# Design review: a minibinder against an HK97 gp10 family phage protein

The starting design is an 81-residue minibinder modelled against an HK97 gp10 family phage protein from bacteria.

Target sequence: MCSALLDYLSKYLRDVETAVRQTEDAYVERYEEEIISAWRVNLRIRIRFRKGHMLELNEAVIGDAGRPRHLGYRYHFQDEQNKLVFRYDNTLHFLGLENFPHHKHIPGKVAGVVEPSILKVIEEARRLAQ

Starting design: DPDAFFALLGLYPAREYPDSVEFIIEDGGEPFIVPISREEIARFEALMAAATPEERERLRALLLRQLRLRARQAARRRRRR

Here is the predicted structure of the unmutated complex.
Amino acid sequence: MCSALLDYLSKYLRDVETAVRQTEDAYVERYEEEIISAWRVNLRIRIRFRKGHMLELNEAVIGDAGRPRHLGYRYHFQDEQNKLVFRYDNTLHFLGLENFPHHKHIPGKVAGVVEPSILKVIEEARRLAQ
Amino acid sequence: DPDAFFALLGLYPAREYPDSVEFIIEDGGEPFIVPISREEIARFEALMAAATPEERERLRALLLRQLRLRARQAARRRRRR
């Protein structure tokens, strides 16, 4: 009973699916939830927009009695020519940036960022794919 | 025995093949056929065998969600052809 009311992993997965399904002018090429354990899921999503842009969302989500947490994520968005528009990830390569390990890549630049919300990344991609 | 395993999850097989089992799952009142390999079945059985009662409830919910996602994706591909 209590775990069902406080199961933030299930809510997170539902919220992500809802946001993906509500993305207009987009086709879902991949939507996989790989079950690692009762408390861990690897999420793999690929969305193709009508004009050819592609958003790929990969992350490892751990859910316990508290909030979902990420072991790692990579949210990659590219144009119709497969060139980078942006990518958010938390690889441990940029030790000197603000907000380490979270960073954003754009052509020719990498910057530290606050950990992104997957829902806000979907919205950013949708706006840029118009 | 895939029948016994999936019966505990409320899923019943429709057809069996050497390497997979097809299950019928309802989503939104519509039936869908979802194939599950015997390798996948074995992996889920191992997860369930090692799980506490709470973990089994969570694994059941996650598995049903995964199967519904597969069913919805397969249905979309058929409509696009």
């Amino acid at each position: 009973m209590c775990s069902a009311l406080l199961d933030y992993l299930s809510k997170y997965l539902r919220d992500v699916e809802t946001a993906v399904r509500q993305t207009e002018d987009a086709y879902v090429e991949r939507y996989e939830e790989e079950i690692i354990s009762a408390w861990r899921v690897n999420l793999r999503i690929r969305i193709r927009f009508r004009k050819g842009h592609m958003l790929e969302l990969n992350e490892a989500v751990i859910g316990d009695a508290g909030r979902p947490r990420h072991l790692g994520y990579r949210y990659h968005f590219q144009d119709e020519q497969n060139k980078l528009v942006f990518r958010y990830d938390n690889t441990l390569h940029f030790l000197g940036l603000e907000n380490f390990p979270h960073h954003k890549h754009i052509p020719g630049k990498v910057a530290g960022v606050v950990e992104p919300s997957i829902l806000k990344v979907i919205e950013e991609a949708r706006r840029l794919a118009q | 025995d895939p029948d016994a395993f999936f019966a505990l999850l409320g899923l019943y097989p429709a057809r069996e093949y050497p390497d997979s089992v097809e299950f019928i799952i309802e989503d939104g009142g519509e039936p869908f056929i979802v194939p599950i390999s015997r390798e996948e079945i074995a992996r889920f059985e191992a997860l369930m065998a090692a799980a506490t009662p709470e973990e089994r409830e969570r694994l059941r919910a996650l598995l049903l969600r995964q199967l519904r996602l597969r069913a919805r994706q397969a249905a979309r591909r058929r409509r696009r052809r």

The binder lays its third helix along a target helix and strand. At one end, Arg58 lies against target Trp39, while Leu59 and Leu62 cover target Ala38. Midway, Arg65 pairs with target Glu17 and Glu33, and Leu69 rests on those two and target Tyr31. Phe44, from the second helix, touches target Ile35.

All structures and changes in binding here are predictions, not measurements. Each candidate is compared with the parent sequence, the best design so far. Residues are the binder's unless assigned to the target.

## Phe44Ile/Arg80Lys

This pair is predicted to be harmless, with no real gain. Ile44 covers target Ile35 as the phenylalanine did, while Lys80 lets go of target Tyr27. Neither the ring nor the Arg80 contact appears essential. The parent sequence stays.

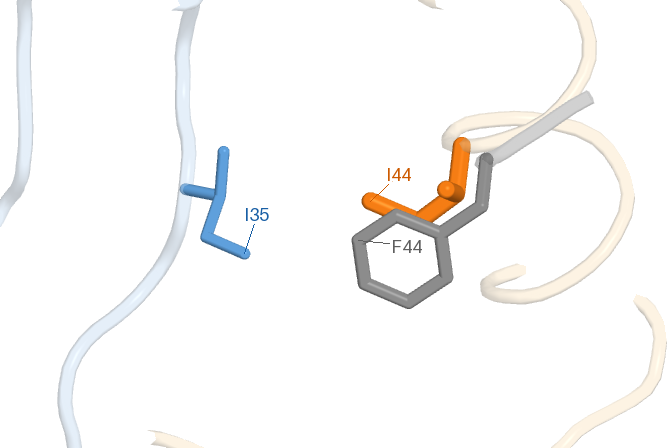
Phe44Ile beside target Ile35, with the old side chain gray, the new one orange and target residues blue. The close-ups each come from a single predicted structure, whose polar contacts are dashed; the text goes by what most predictions agree on, which may be fewer bonds.

## Arg58Lys/Leu59Ile/Leu69Arg/Arg80His

The model finds this candidate much less likely to bind and cannot place it reliably. Arg58 had paired with target Asp7 and lain against target Trp39, and both leucines were packed into the interface. No single swap can be blamed.

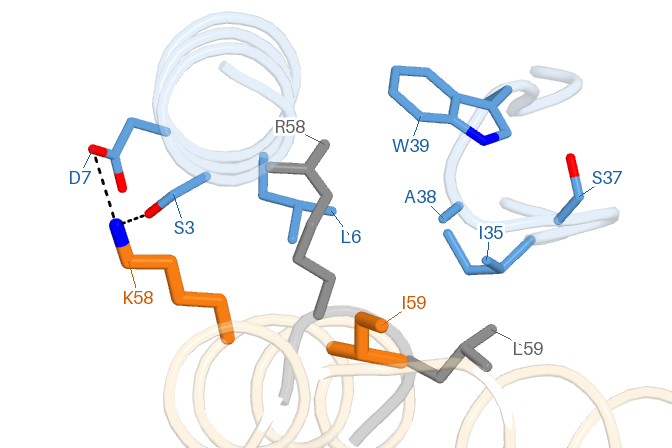
Arg58Lys and Leu59Ile with target Asp7, Ser37, Ala38 and Trp39.

## Leu47Arg/Glu55Ala/Arg65Met/Gln73Ser

These swaps are expected to hurt badly, and no dependable complex emerges. Methionine cannot reproduce the salt bridges from Arg65 to target Glu17 and Glu33, nor alanine the hydrogen bond from Glu55 to target Trp39. Either could contribute.

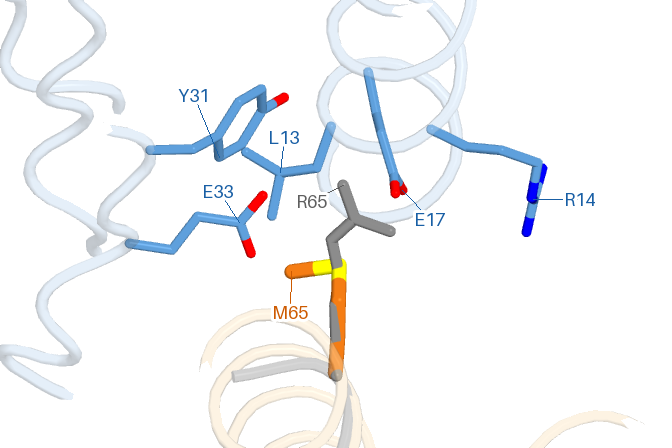
Arg65Met, laid onto the earlier pose, near target Leu13, Glu17 and Glu33.

## Leu47Ile/Gln73Arg

The pair is predicted to be very harmful. Both original residues only graze the target. Ile47 now meets target Ser37, Arg73 brushes target Glu29 and Arg30, and Glu54 leaves target Trp39. Such modest shifts do not explain the loss.

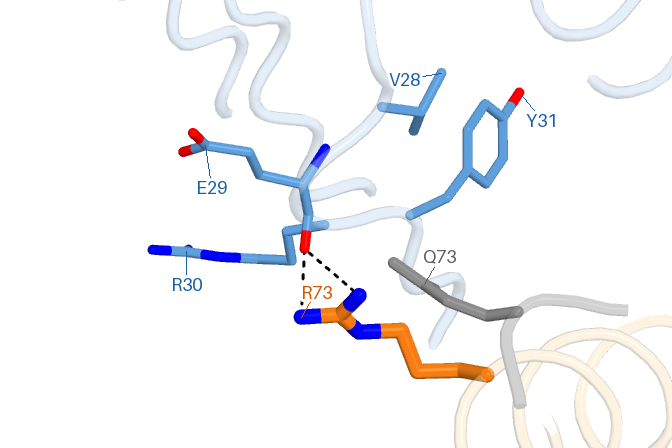
Gln73Arg beside target Val28, Glu29, Arg30 and Tyr31.

## Leu63Val/Leu69Asp

Binding becomes far less likely, by the model, and the placement is uncertain. Leu63 only skims target Ile35, but Leu69 sits against target Glu17 and Glu33, where an aspartate would plausibly be repelled.

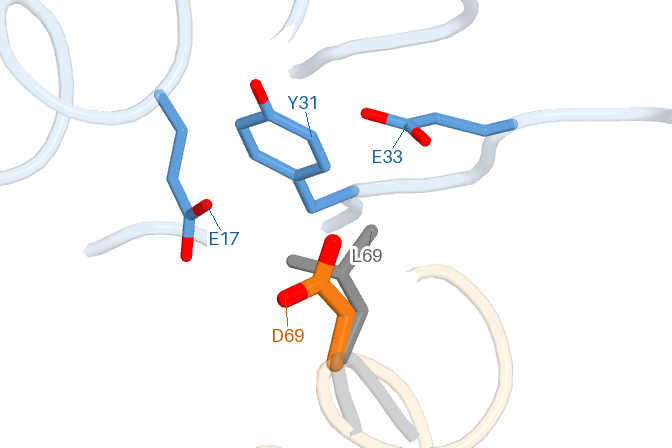
Leu69Asp, laid onto the earlier pose, near target Glu17, Tyr31 and Glu33.

## Glu55Ala/Leu69Glu

This combination is expected to hurt severely. The binder adopts a different pose, in which neither new residue keeps a stable contact. Repulsion at position 69 is again plausible, though Ala55 also gives up target Trp39.

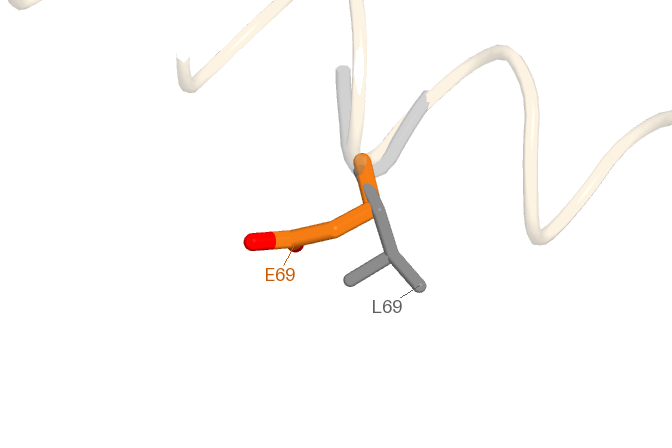
Leu69Glu, with the old binder laid onto the new pose and no target residue close enough to draw.

## Leu59Ser/Leu69Tyr

The candidate is much less likely to bind, by the model, which settles on no trustworthy arrangement. Serine offers little to cover target Ser37 and Ala38, and tyrosine may be too bulky for Leu69's place.

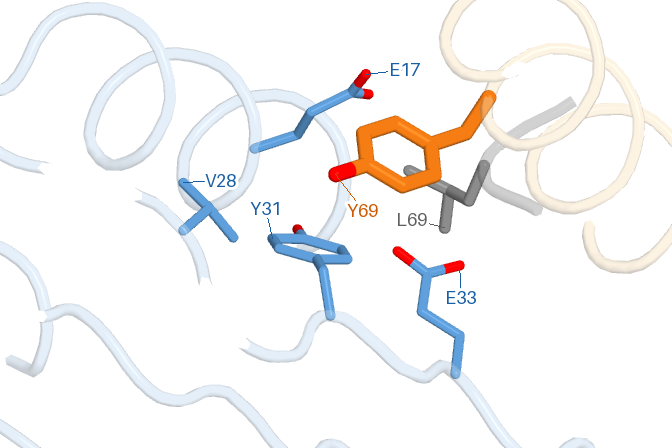
Leu69Tyr among target Glu17, Val28, Tyr31 and Glu33.

## Arg43His/Gln66Arg/Arg72Tyr

This trio is predicted to be helpful and becomes the parent sequence. His43 hydrogen-bonds to the backbone of target Ile35, where arginine had no lasting contact. Arg66 keeps glutamine's bond to the backbone of target Glu33 and adds a salt bridge to target Glu32, suiting this acidic strand. Tyr72 packs against target Arg21, removing a like-charge pairing, while Arg68 takes over the bridge to target Glu17. Any of the three could supply the gain.

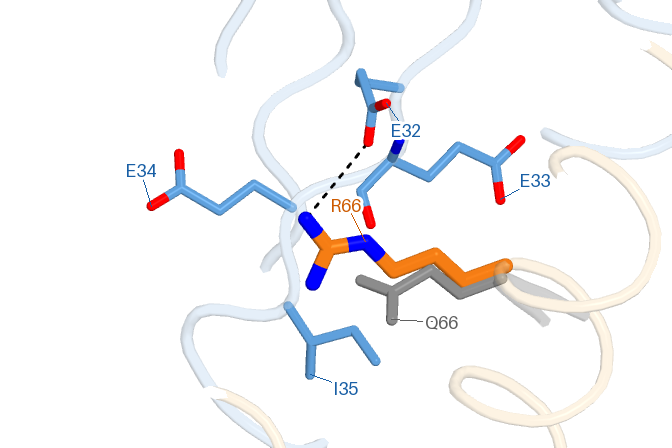
Gln66Arg along target Glu32, Glu33, Glu34 and Ile35.

## Glu54Gln/Leu69Phe/Arg77Trp/Arg80Gln

These swaps are predicted to be strongly harmful. Trp77 gains packing on target Tyr27, but positions 54 and 55 leave target Trp39. Phe69 and Arg65 lose their packing on target Glu33, and Arg66 its bridge to target Glu32. A ring at 69 may crowd its neighbors.

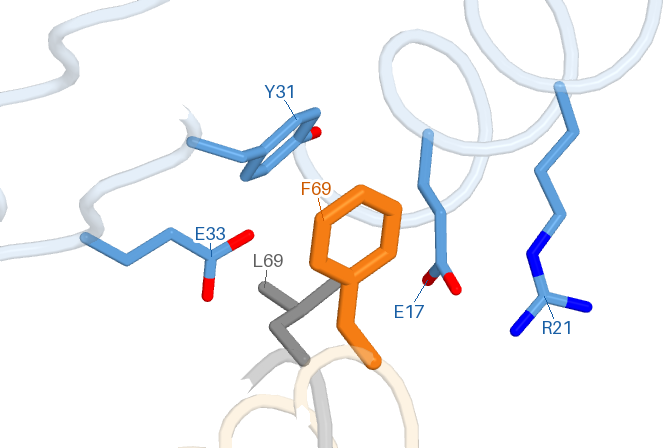
Leu69Phe among target Glu17, Arg21, Tyr31 and Glu33.

## Tyr17Leu/Phe23Val/Leu69Val/Arg77Ala

The model rates this candidate more likely to bind, and all four swaps carry forward. Val69 retains target Tyr31 and Glu33, Ala77 settles on target Tyr27, and Tyr72 and Arg76 gain packing nearby. Smaller side chains may let the helix sit closer. Positions 17 and 23 hold no steady target contact, but could act through the binder's fold. Asp27 gains a bridge to target Arg21, while His43 loses its backbone bond.

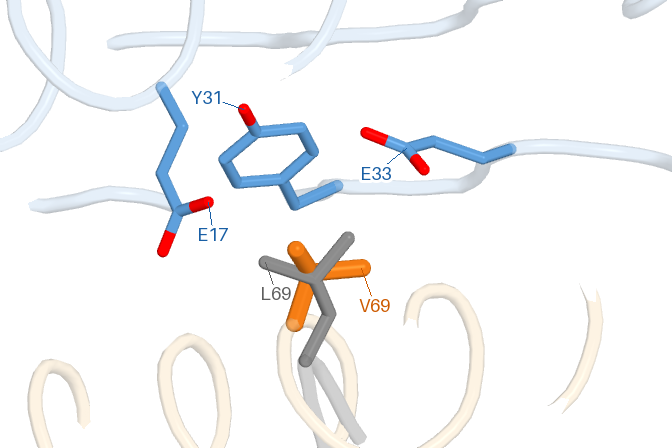
Leu69Val with target Glu17, Tyr31 and Glu33.

## Arg66Leu/Arg81Phe

The pair is expected to hurt a great deal. Phe81 gives the previously free tail contacts with target Asp25, Ala26, Tyr27 and Arg50. Leu66, however, keeps only target Ile35, losing the bond to the backbone of target Glu33. That central polar contact may matter more than added packing at the tip.

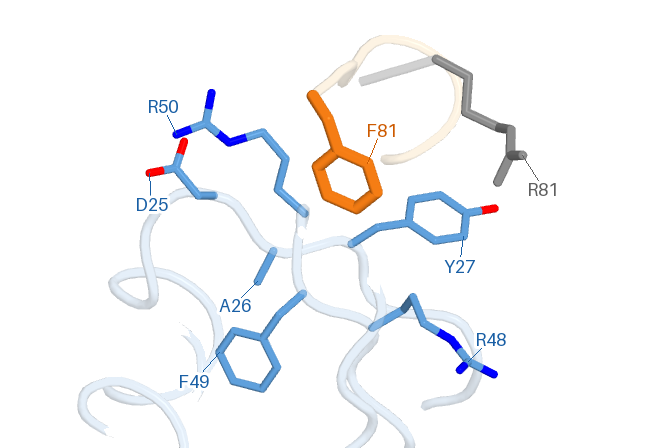
Arg81Phe near target Asp25, Ala26, Tyr27 and Arg50, with the old binder laid onto the new pose.

## Tyr72Arg/Gln73Met

These swaps are expected to help, and they enter the parent sequence. Met73 trades glutamine's backbone hydrogen bonds for packing on target Arg21, Val28 and Tyr31, a surface suited to a flexible nonpolar chain. Arg72 regains its bridge to target Glu17, despite the nearby positive charge of target Arg21. This reversal cautions against crediting Tyr72 for the earlier gain. His43 also recovers its backbone bond.

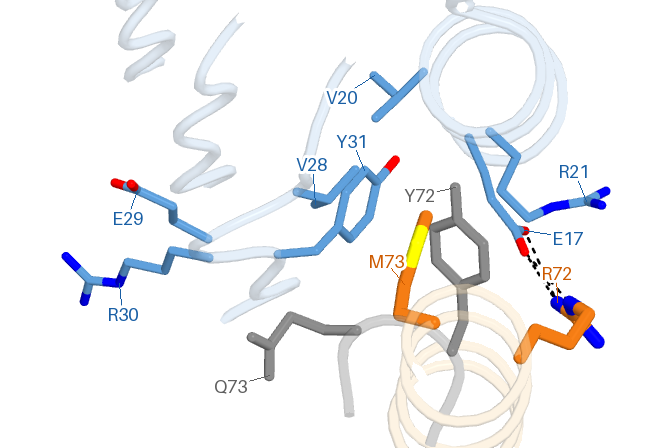
Gln73Met and Tyr72Arg with target Glu17, Arg21, Val28 and Tyr31.

## His43Pro/Leu47Val/Arg65Phe

This set is predicted to be very harmful and yields no reliable pose. Phenylalanine cannot replace Arg65's two salt bridges or its bond to the backbone of target Leu13. Proline may also distort the second helix, and valine has less reach toward target Ile35 and Ile36.

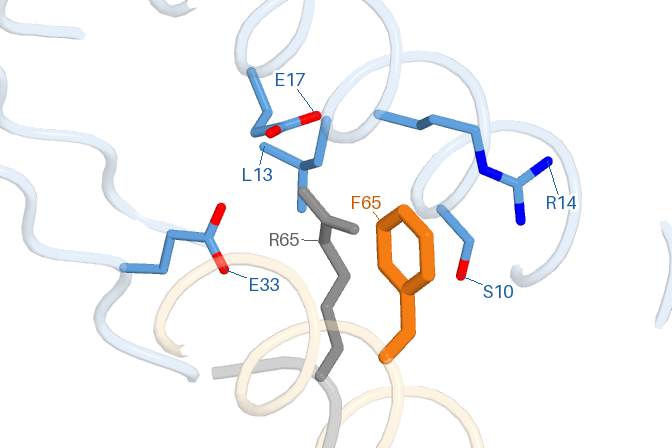
Arg65Phe near target Leu13, Arg14, Glu17 and Glu33.

## Ala61Ser/Leu62Ala/Arg76Tyr

The candidate is less likely to bind, by the model. Ser61 makes no lasting contact, and Ala62 keeps target Ile35 but no longer reaches target Ala38 or Val41. Arg76 had bonded to the backbone at target Arg21, Thr23 and Ala26; tyrosine retains only the Arg21 bond. Both losses probably contribute.

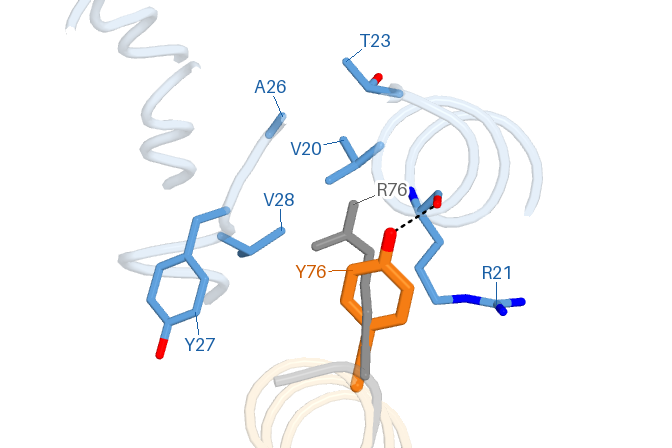
Arg76Tyr near target Arg21, Thr23 and Ala26.

## Arg66Met/Met73Arg

Together these are expected to hurt considerably. Met66 packs on target Ile35 but forfeits the polar contacts with target Glu32 and Glu33. Arg73 bonds to the backbone of target Val28 and Glu29, yet keeps only target Tyr31 from methionine's packing. The pattern suggests that charge suits 66 and a nonpolar chain suits 73.

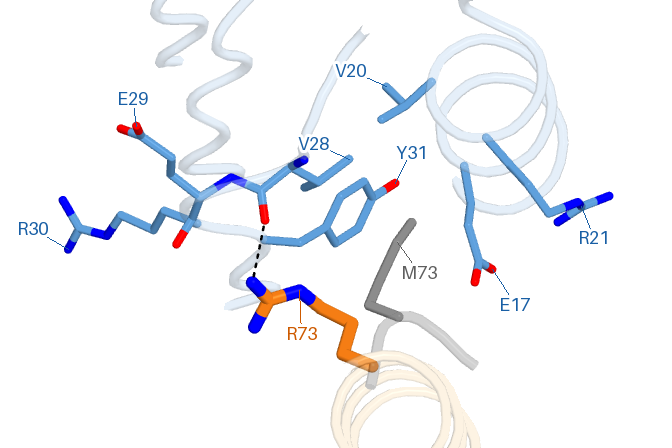
Met73Arg with target Arg21, Val28, Glu29 and Tyr31.

## Arg65Lys/Arg66Trp

Binding is far less likely, by the model, with no credible placement. Lysine preserves the charge at 65 but lacks arginine's broad hydrogen-bonding group, and tryptophan cannot form a salt bridge with target Glu32. Whether lysine alone would be tolerated remains open.

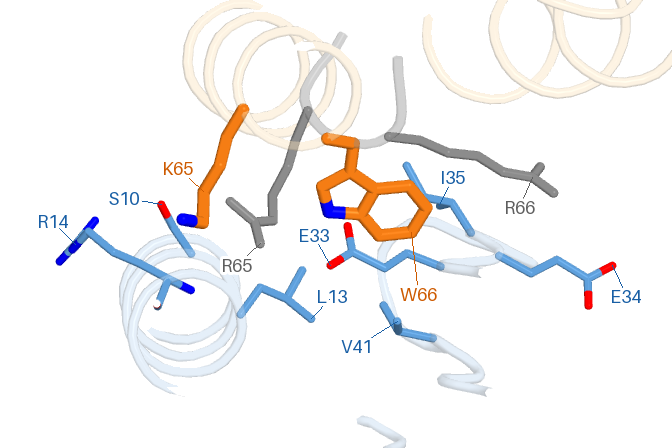
Arg65Lys and Arg66Trp near target Leu13, Arg14, Glu33 and Ile35.

## Pro18Glu/Phe44Tyr/Met73Gln/Arg76Ala

These swaps are predicted to be harmful. Glu18 stays clear of the target, and Tyr44 packs on target Ile35. Gln73 replaces methionine's packing with hydrogen bonds to target Arg21 and Val28, while Ala76 loses all of arginine's backbone bonds. A looser hold at this end is a likely cause.

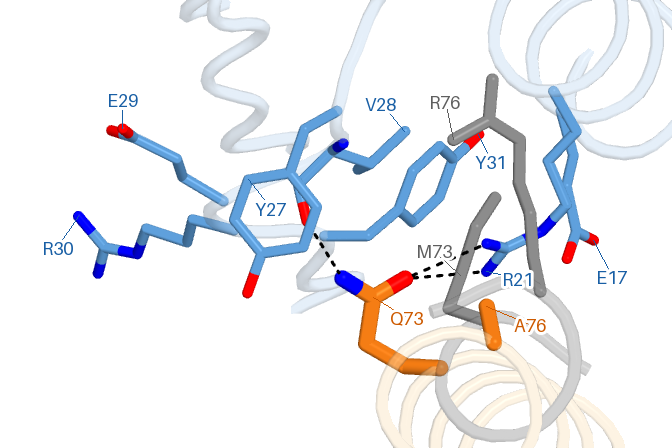
Met73Gln and Arg76Ala with target Arg21, Tyr27, Val28 and Tyr31.

## His43Glu/Phe44Met/Leu63Asn/Arg72Ile

This candidate is expected to hurt binding. Met44 gains packing on target Ile35, but Glu43 loses the bond to that residue's backbone, and Asn63 and Leu47 lose their packing on it. Ile72 rests on target Arg21 and gives up the bridge to target Glu17. The cost cannot be assigned to one swap.

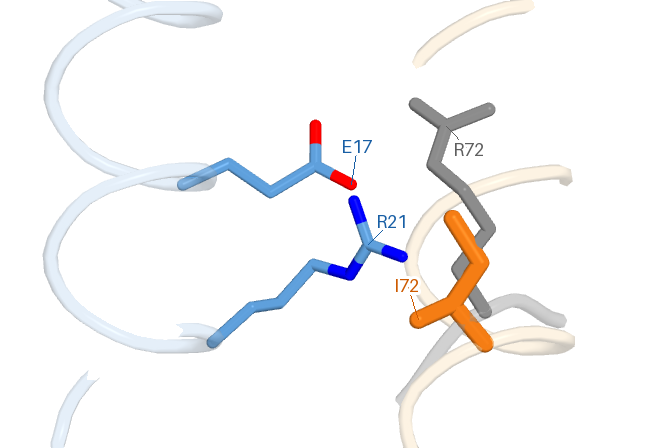
Arg72Ile beside target Glu17 and Arg21.

## The resulting design

The best design carries Tyr17Leu/Phe23Val/Arg43His/Gln66Arg/Leu69Val/Gln73Met/Arg77Ala, with position 72 back at arginine. It is much more likely to bind than the start, by the model, and its interface is predicted with confidence.

Final sequence: DPDAFFALLGLYPARELPDSVEVIIEDGGEPFIVPISREEIAHFEALMAAATPEERERLRALLLRRLRVRARMAARARRRR

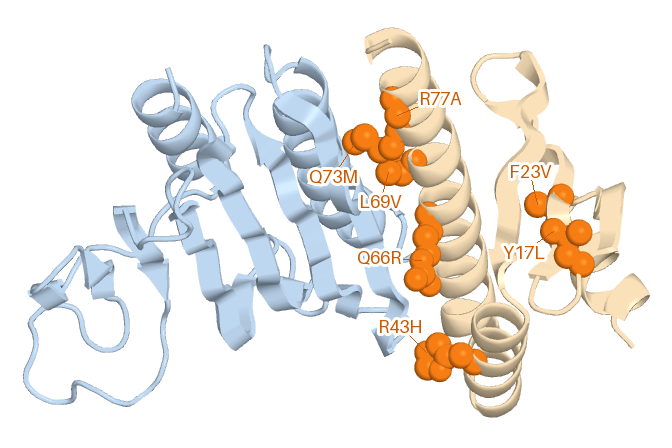
The final complex, with the target pale blue, the binder pale orange and side chains that differ from the start as orange spheres.

## What this target wants

The predictions favor arginines at 65 and 66, facing target Glu17, Glu32 and Glu33, and another at 76, bonding to the backbone around target Thr23. Position 72 accommodates arginine or tyrosine.

Around these, they favor nonpolar packing: leucines at 59 and 62 over target Ala38, a small aliphatic residue such as valine at 69, and methionine at 73 against target Val28 and Tyr31. Arg58 covers target Trp39, while His43, Leu47 and Leu63 meet target Ile35.

They disfavor charged or aromatic residues at 69, hydrophobic replacements at 65 or 66, arginine at 73, and shortening Leu62 or Arg76. Every candidate combines swaps, so these preferences are inferences, firmest where they recur at 65, 66 and 69.